# Side-chain substitutions in a minibinder against a zinicin-like metallopeptidase

The target was a zinicin-like metallopeptidase from Bacillota, or possibly one domain of it.

Target sequence: MGRKTNHEAQQPAKEVAALTLSEFESQATALIDEIPEKFCSQLNGGFLLLPEVKKDGDFYVMGEYVEDGVMGCSIILYYGSFAKLLQGESRAEWLNELRDTIRHELRHHLESLAGVEDLVLEEMAELEAFMKEDK

Starting binder sequence: SNYEPGRYPTEEDLRSFRRLLRILAYLVNGNGELTPEKREILSRMGFDSADDAYEAMAWLEEQIKELEQ

A model of the two together, with the target as the first chain:
Amino acid sequence: MGRKTNHEAQQPAKEVAALTLSEFESQATALIDEIPEKFCSQLNGGFLLLPEVKKDGDFYVMGEYVEDGVMGCSIILYYGSFAKLLQGESRAEWLNELRDTIRHELRHHLESLAGVEDLVLEEMAELEAFMKEDK
Amino acid sequence: SNYEPGRYPTEEDLRSFRRLLRILAYLVNGNGELTPEKREILSRMGFDSADDAYEAMAWLEEQIKELEQ
Repeated sequence: MGRKTNHEAQQPAKEVAALTLSEFESQATALIDEIPEKFCSQLNGGFLLLPEVKKDGDFYVMGEYVEDGVMGCSIILYYGSFAKLLQGESRAEWLNELRDTIRHELRHHLESLAGVEDLVLEEMAELEAFMKEDK
Repeated sequence: SNYEPGRYPTEEDLRSFRRLLRILAYLVNGNGELTPEKREILSRMGFDSADDAYEAMAWLEEQIKELEQ
């Protein structure tokens, strides 16, 4: 079933979201442009901005990091989910949520850069041991 | 507290960004050219130069600041 409790009682008339899809795309692009290119260069599927609502059980999915053997790594942002979750919220709250979502999904991608992490940490630990041993 | 899809706790993000910042700072540490060993590690991480790493570090510092607020 998965349906939320009472969706008819909330919206007797059309409700205008604080950001339109076009404004959402523009704001997302501006935030993405702030990310260093080298963090995005291996995100070969790029950022995909979809108008859809996506749900996982009773929760709205705002963003998603996807690895596909054919399409590569992508980050998907779901405008429809923002519109549902952020009903009645200000533009500032939409922008904060958008920034948080992009940053969070990007973390999943950046953790793949940690493939050399264990080696570097071993070297850092050895260097720290050397410096403590110094008289 | 209440976690929703796309709204994970910022603590994991903060921890990951701080760790990556420390790794990059270690690799570019110093007032001179990168050693061949550190240059190789940076290259495997996808950075062609120390300048790429400095740009990434600046961005990470800003994200960490925002998350700490």

None of these binders was made or assayed, so every structure and binding effect described here is a computed prediction.

## 1. Tyr3 to Met and Asp13 to Tyr

In the binder's opening loop, Tyr3 only grazed target Phe59. Asp13, in helix 1, hydrogen-bonded to target His104 and formed a salt bridge with target Arg107.

Predicted binding was greatly reduced, and the starting sequence remained the working design. The variant could not be placed reliably on the target. A bulky ring at position 13 may have fitted poorly, but the effects of the two substitutions could not be separated.

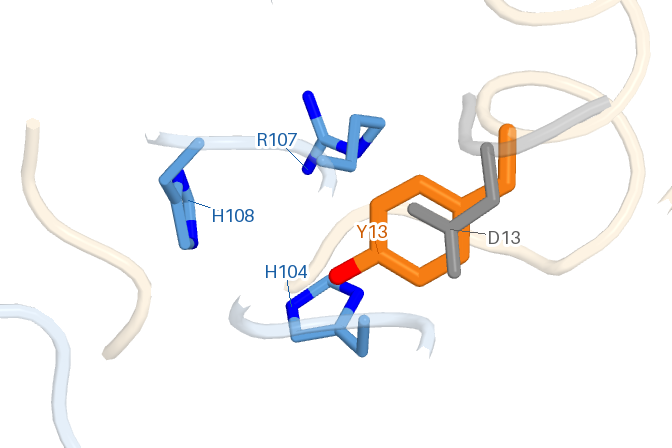
Asp13 to Tyr, overlaid on the earlier pose, with the old side chain in gray, the new one in orange and target His104, Arg107 and His108 in blue. Dashes in these pictures mark polar contacts in a single prediction; some don't hold up in repeat predictions, and the text doesn't count them.

## 2. Trp59 to Phe

Trp59, in the binder's helix 3, lay against a nonpolar patch formed by target Ile35, Pro36, Phe39 and Leu106.

The substitution was predicted to weaken binding and was dropped. No dependable arrangement of the complex emerged. Phenylalanine is also aromatic, but its single ring probably covered too little of this broad patch.

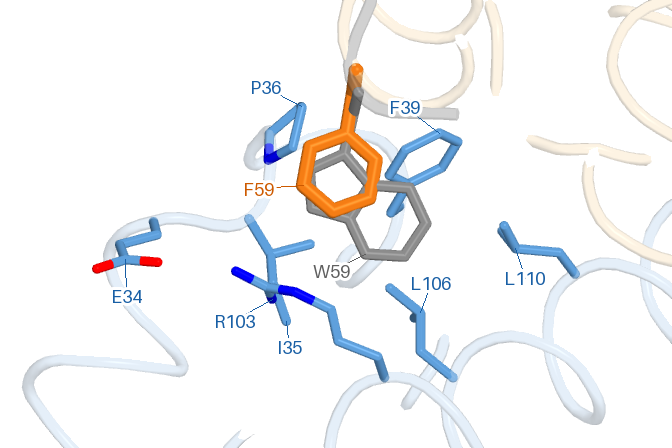
Trp59 to Phe beside target Ile35, Pro36, Phe39 and Leu106.

## 3. Arg7 to Met

Arg7 sat in the binder's opening loop and had no lasting contact with the target.

Predicted binding was essentially unchanged, so arginine stayed. Methionine found no regular partner either, which suggested that the charge at this position mattered little in this pose.

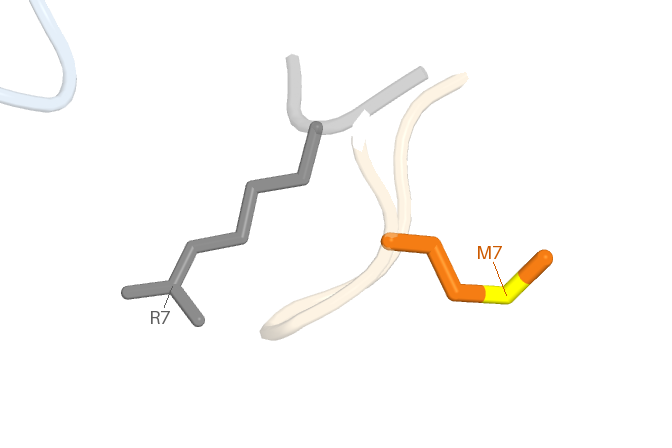
Arg7 to Met, with the old binder overlaid on the new pose and no target residue near enough to draw.

## 4. Leu60 to Lys

Leu60, in the binder's helix 3, rested against the ring of target Phe39.

The modelled interaction got much weaker, and the substitution was discarded. The binder's position became uncertain. Burying a charged amino group is costly, and lysine was probably a poor match for this nonpolar contact.

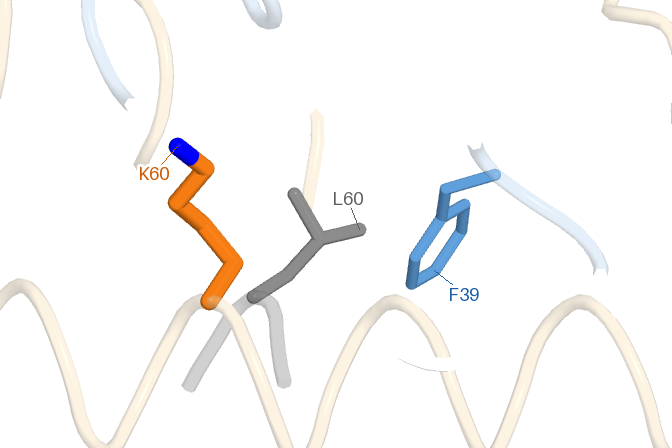
Leu60 to Lys next to target Phe39.

## 5. Tyr26 to Lys and Trp59 to Gln

Tyr26, in the binder's helix 1, covered target Val120, Met124 and Leu127. Trp59 occupied the patch around target Pro36 and Phe39.

Together the substitutions were predicted to diminish binding sharply, and neither was kept. The model offered no trustworthy complex. Two aromatic contacts with nonpolar surfaces had given way to flexible polar side chains. Design 2 made position 59 a likely contributor, though the share of each substitution was unknown.

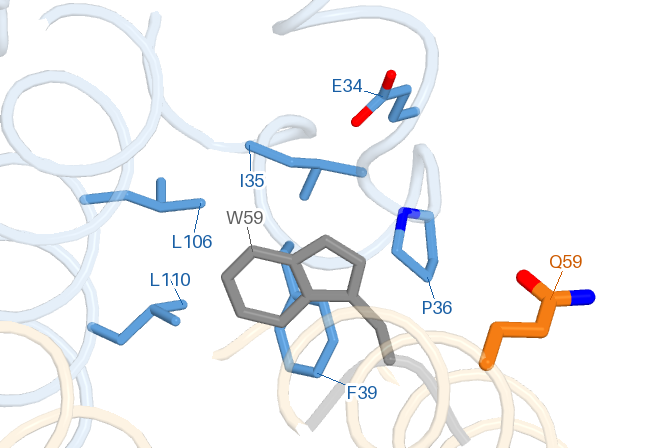
Trp59 to Gln facing target Ile35, Pro36, Phe39 and Leu106.

## 6. Ala56 to Phe

Ala56, one turn from Trp59 in the binder's helix 3, touched target Phe39 with its methyl group.

Predicted binding was severely reduced, and alanine was retained. The variant had no well-defined placement. Where a methyl group already reaches the target, there may be little spare room, so the added ring probably crowded the interface.

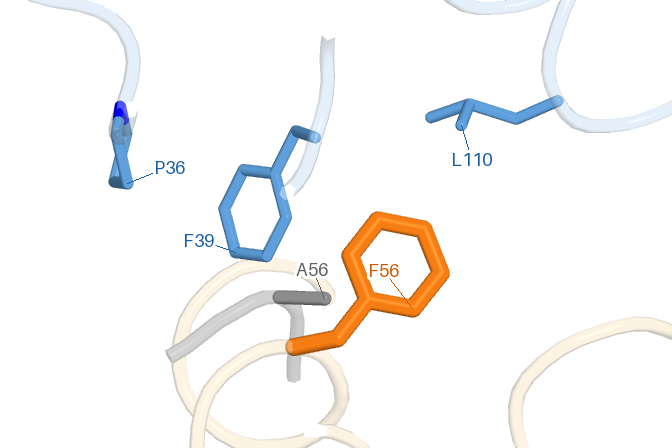
Ala56 to Phe near target Pro36, Phe39 and Leu110.

## 7. Pro5 to Leu

Pro5, in the binder's opening loop, leaned on Phe59 and Tyr60 in a target loop.

The modelled interaction stayed about as strong, and the working design kept proline. Leucine merely brushed target Asp56, while binder Met45 gained a contact with target Glu117. The proline's contacts therefore appeared dispensable.

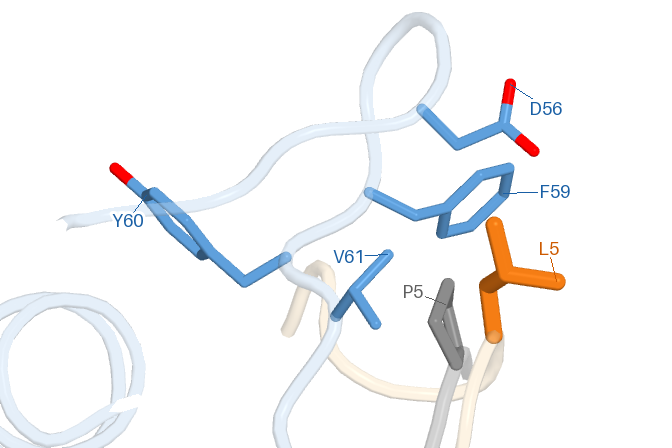
Pro5 to Leu with target Asp56, Phe59 and Tyr60.

## 8. Arg22 to Tyr

Arg22 lay in the binder's helix 1 without consistently touching the target.

This substitution was predicted to leave binding much as it was, and it was not adopted. Tyrosine also failed to engage the target. Elsewhere, binder Trp59 gained a hydrogen bond to the backbone of target Glu34, and binder Tyr8 lost contact with target His104. Position 22 seemed peripheral to the interface.

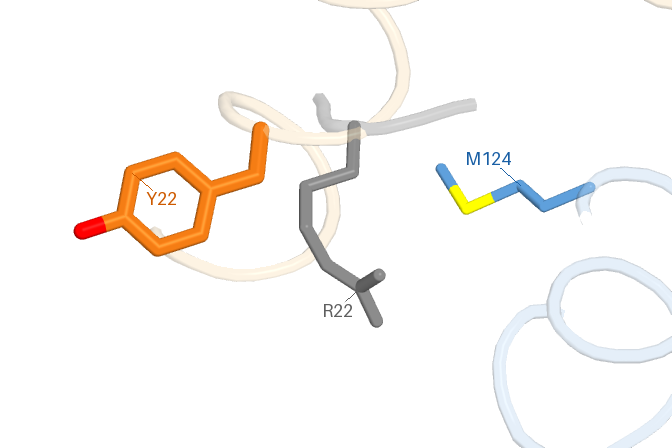
Arg22 to Tyr in the vicinity of target Met124.

## 9. Leu60 to Trp

In the working design, the helix 3 residue Leu60 had target Phe39 as its partner.

Predicted binding was improved, and this variant became the working design. Tryptophan reached Arg103, Leu106, Arg107 and Leu110 along a target helix. Its broad ring could cover both the leucines and the hydrocarbon portions of the arginines, which probably explained the gain. The lysine of design 4 had offered length without a comparable nonpolar face.

The binder also moved. Its Arg19, Leu20 and Ile41 gained contacts with target Glu111, Arg107 and Ala114, respectively. Binder Leu20 left target Phe39, and target Arg107 lost its salt bridge with binder Glu12 and its close packing with binder Asp13.

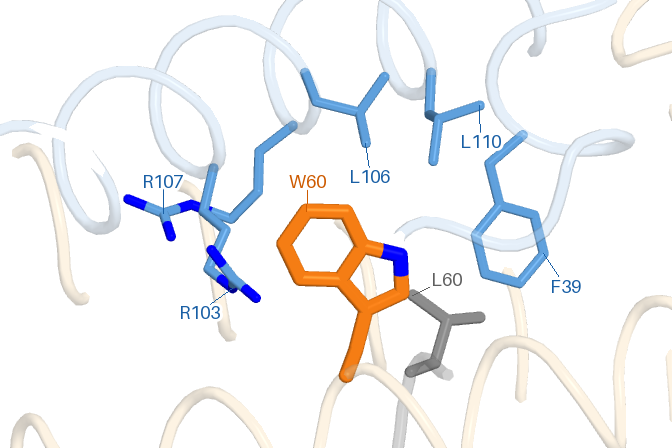
Leu60 to Trp among target Phe39, Arg103, Leu106, Arg107 and Leu110.

## 10. Pro5 to Ala and Ser16 to Asn

In the new pose, the binder's loop residue Pro5 only skimmed target Leu85. Ser16, in helix 1, made faint contact with target Arg107 and Glu111.

The pair was predicted to strengthen binding, and both entered the working design. Ala5 lightly touched target Glu97, whereas Asn16 settled against target Arg107. As the binder repositioned, its Arg19 lost contact with target Glu111 and a salt bridge to target Asp118, and its Leu20 left target Arg107. Asparagine's longer reach may have helped, but neither substitution was tried alone.

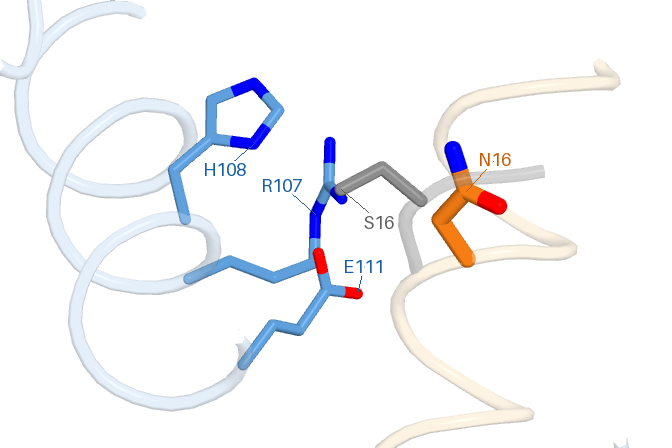
Ser16 to Asn beside target Arg107, His108 and Glu111.

## 11. Glu37 to Lys

Glu37, in the binder's helix 2, had no persistent partner on the target at this stage.

The modelled interaction got weaker, so glutamate remained. Lysine did form salt bridges with target Glu122 and Glu123, and the contacts therefore did not explain the outcome. In general, exposed charge pairs can contribute little because water competes for both partners.

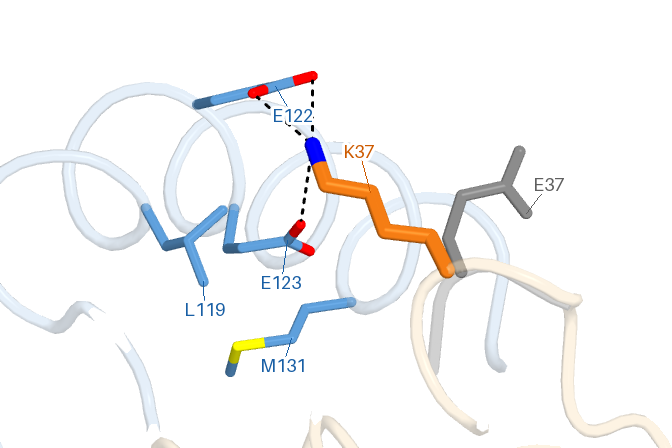
Glu37 to Lys near target Glu122 and Glu123.

## 12. Tyr3 to Phe and Glu4 to Val

Both residues belonged to the binder's opening loop. Tyr3 brushed target Tyr60 and Val61, and Glu4 grazed target Phe59.

Predicted binding was strongly reduced, and the pair was set aside. Phe3 lay against target His104 and Glu105, and Val4 met target Phe59 more closely. These added contacts did not account for the loss, which could not be assigned to either substitution.

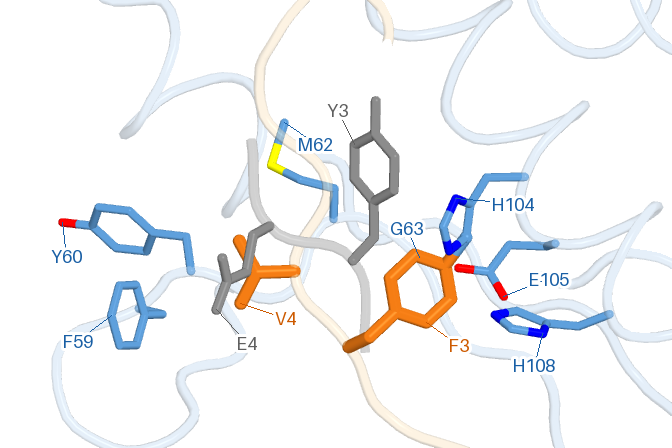
Tyr3 to Phe and Glu4 to Val, with target Phe59, Tyr60, His104 and Glu105.

## 13. Tyr26 to Ile

In the working design, Tyr26 of helix 1 made only a marginal contact with target Leu127.

Isoleucine was predicted to diminish binding and was not carried forward. It touched target Met124, but the binder shifted and its Arg19 lost a salt bridge with target Glu111. The larger aromatic ring may have helped position helix 1, a reading also compatible with design 5.

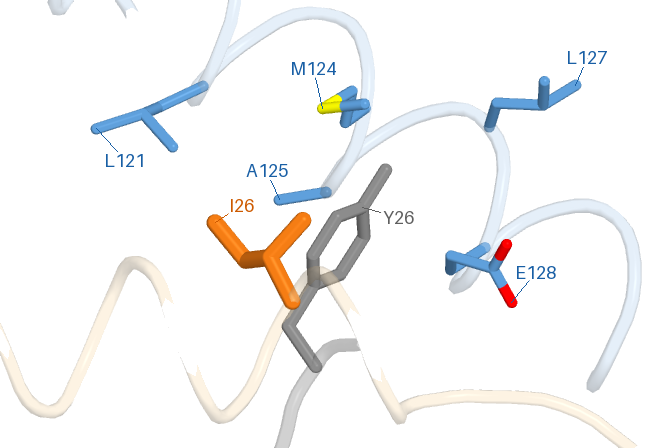
Tyr26 to Ile facing target Leu121, Met124 and Leu127.

## 14. Asp13 to Leu

Asp13, in the binder's helix 1, still held a hydrogen bond to target His104 and a salt bridge to target Arg107.

The substitution was predicted to boost binding, and it joined the working design. Leucine nestled against target Asp100 and His104. The binder adjusted its position, gaining a salt bridge from its Arg7 to target Glu97 and contacts from its Tyr8 and Arg19 to target His104 and Glu111, respectively.

Leucine may have covered the histidine ring while removing a negative charge near target Asp100. The tyrosine in design 1 had also removed that charge, but it was bulkier and came with a second substitution.

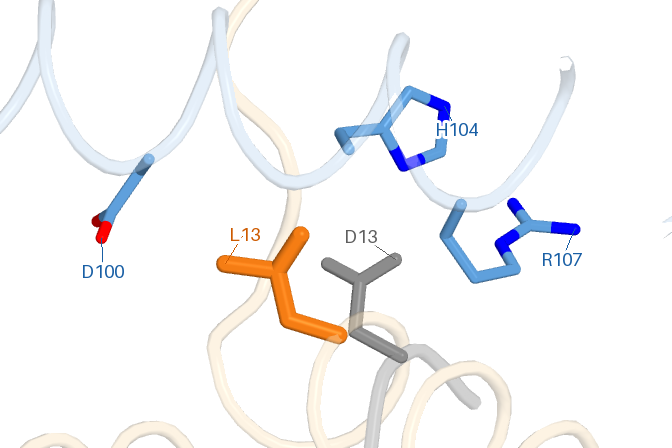
Asp13 to Leu beside target Asp100, His104 and Arg107.

## 15. Phe17 to Ile

Phe17, in the binder's helix 1, lay against target Arg103 and Arg107.

Predicted binding was reduced, and phenylalanine was kept. Isoleucine made no sustained contact with the target, the binder moved, and its Tyr26 lost touch with target Val120 and Met124. A flat aromatic ring suits arginine side chains, and the shorter, branched isoleucine probably could not reach them.

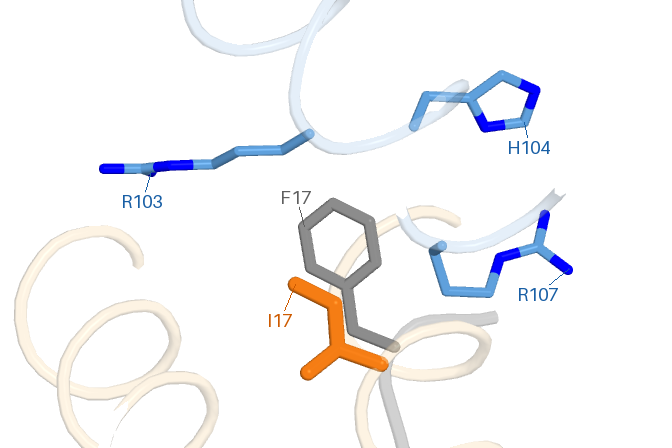
Phe17 to Ile with target Arg103, His104 and Arg107.

## 16. Leu20 to Ile

Leu20, a turn further along the binder's helix 1, contacted target Arg107 and Leu110.

With isoleucine the modelled interaction got weaker, so the working design was left as it stood. The new side chain touched target Arg107 but no longer Leu110, and binder Phe17 lost its contact with that arginine. Because the two residues are isomers, shape was the likely cause: isoleucine branches closer to the backbone.

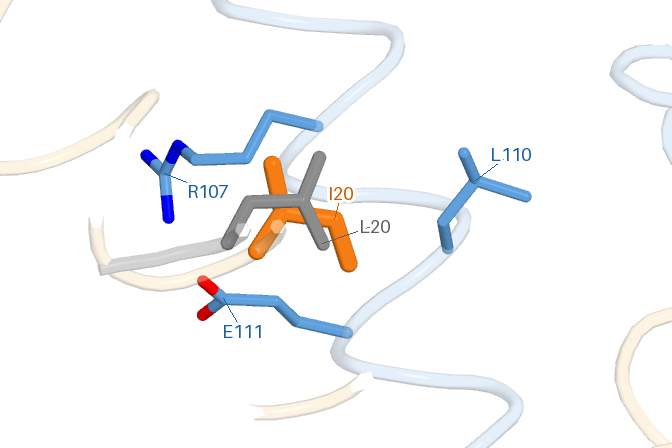
Leu20 to Ile next to target Arg107, Leu110 and Glu111.

## 17. Trp60 to Leu

This substitution restored the original residue in the binder's helix 3, where Trp60 spanned target Arg103, Leu106, Arg107 and Leu110.

It was predicted to weaken binding greatly, and tryptophan stayed. The binder could no longer be positioned with any certainty. Leucine had supported a modelled complex in the starting sequence, so the later design had apparently come to depend on the larger ring.

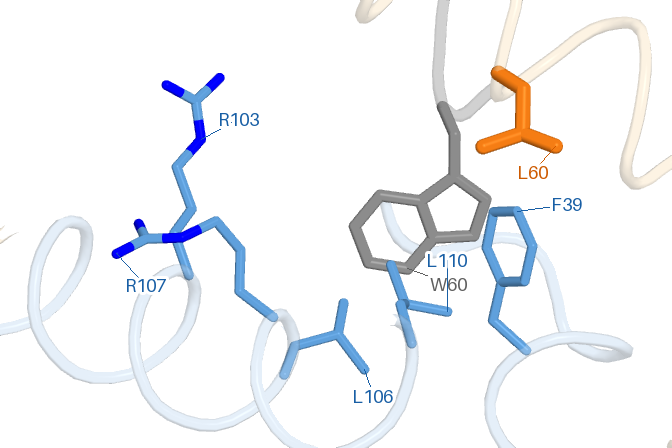
Trp60 to Leu among target Phe39, Arg103, Leu106, Arg107 and Leu110.

## The resulting binder

Design 14 was the best overall, carrying Pro5 to Ala, Asp13 to Leu, Ser16 to Asn and Leu60 to Trp. Its predicted binding was greatly improved over the start, and its interface was modelled with confidence.

Final binder sequence: SNYEAGRYPTEELLRNFRRLLRILAYLVNGNGELTPEKREILSRMGFDSADDAYEAMAWWEEQIKELEQ

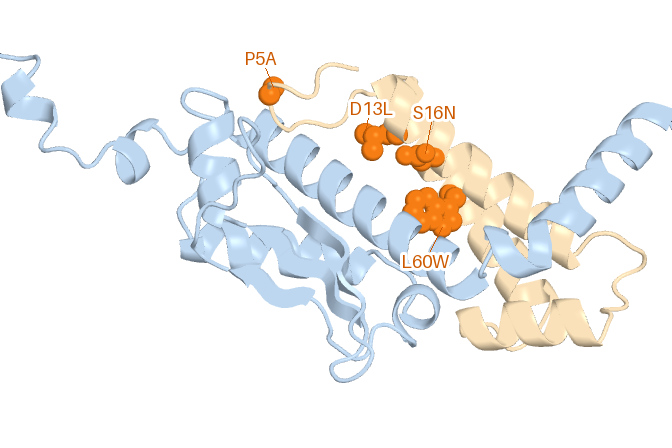
The whole final complex, with the target in pale blue, the binder in pale orange and the side chains that differ from the start as orange spheres.

## What the predictions favored at this target

The predictions favored two large aromatic side chains in the binder's helix 3. Trp59 covered target Ile35, Pro36, Phe39 and Leu106, and Trp60 covered target Arg103, Leu106, Arg107 and Leu110. Beside them, position 56 was better as a small alanine.

In helix 1, they favored leucine at 13 against target Asp100 and His104, phenylalanine at 17 against target Arg103 and Arg107, and leucine at 20 against target Arg107 and Leu110. Tyrosine was preferred at 26, by target Val120, Met124 and Leu127. Asn16 and Ala5 were supported only as a pair. Salt bridges, including binder Asp48 and Asp52 to target Lys38, accompanied this core, but their individual value was not established.

The changes to avoid, on these predictions, were smaller side chains at binder positions 59 and 60, lysine at 37 or 60, a bulky ring at 56, and isoleucine at 17, 20 or 26. Well-fitted nonpolar surface appeared more useful against this target than additional charge pairs.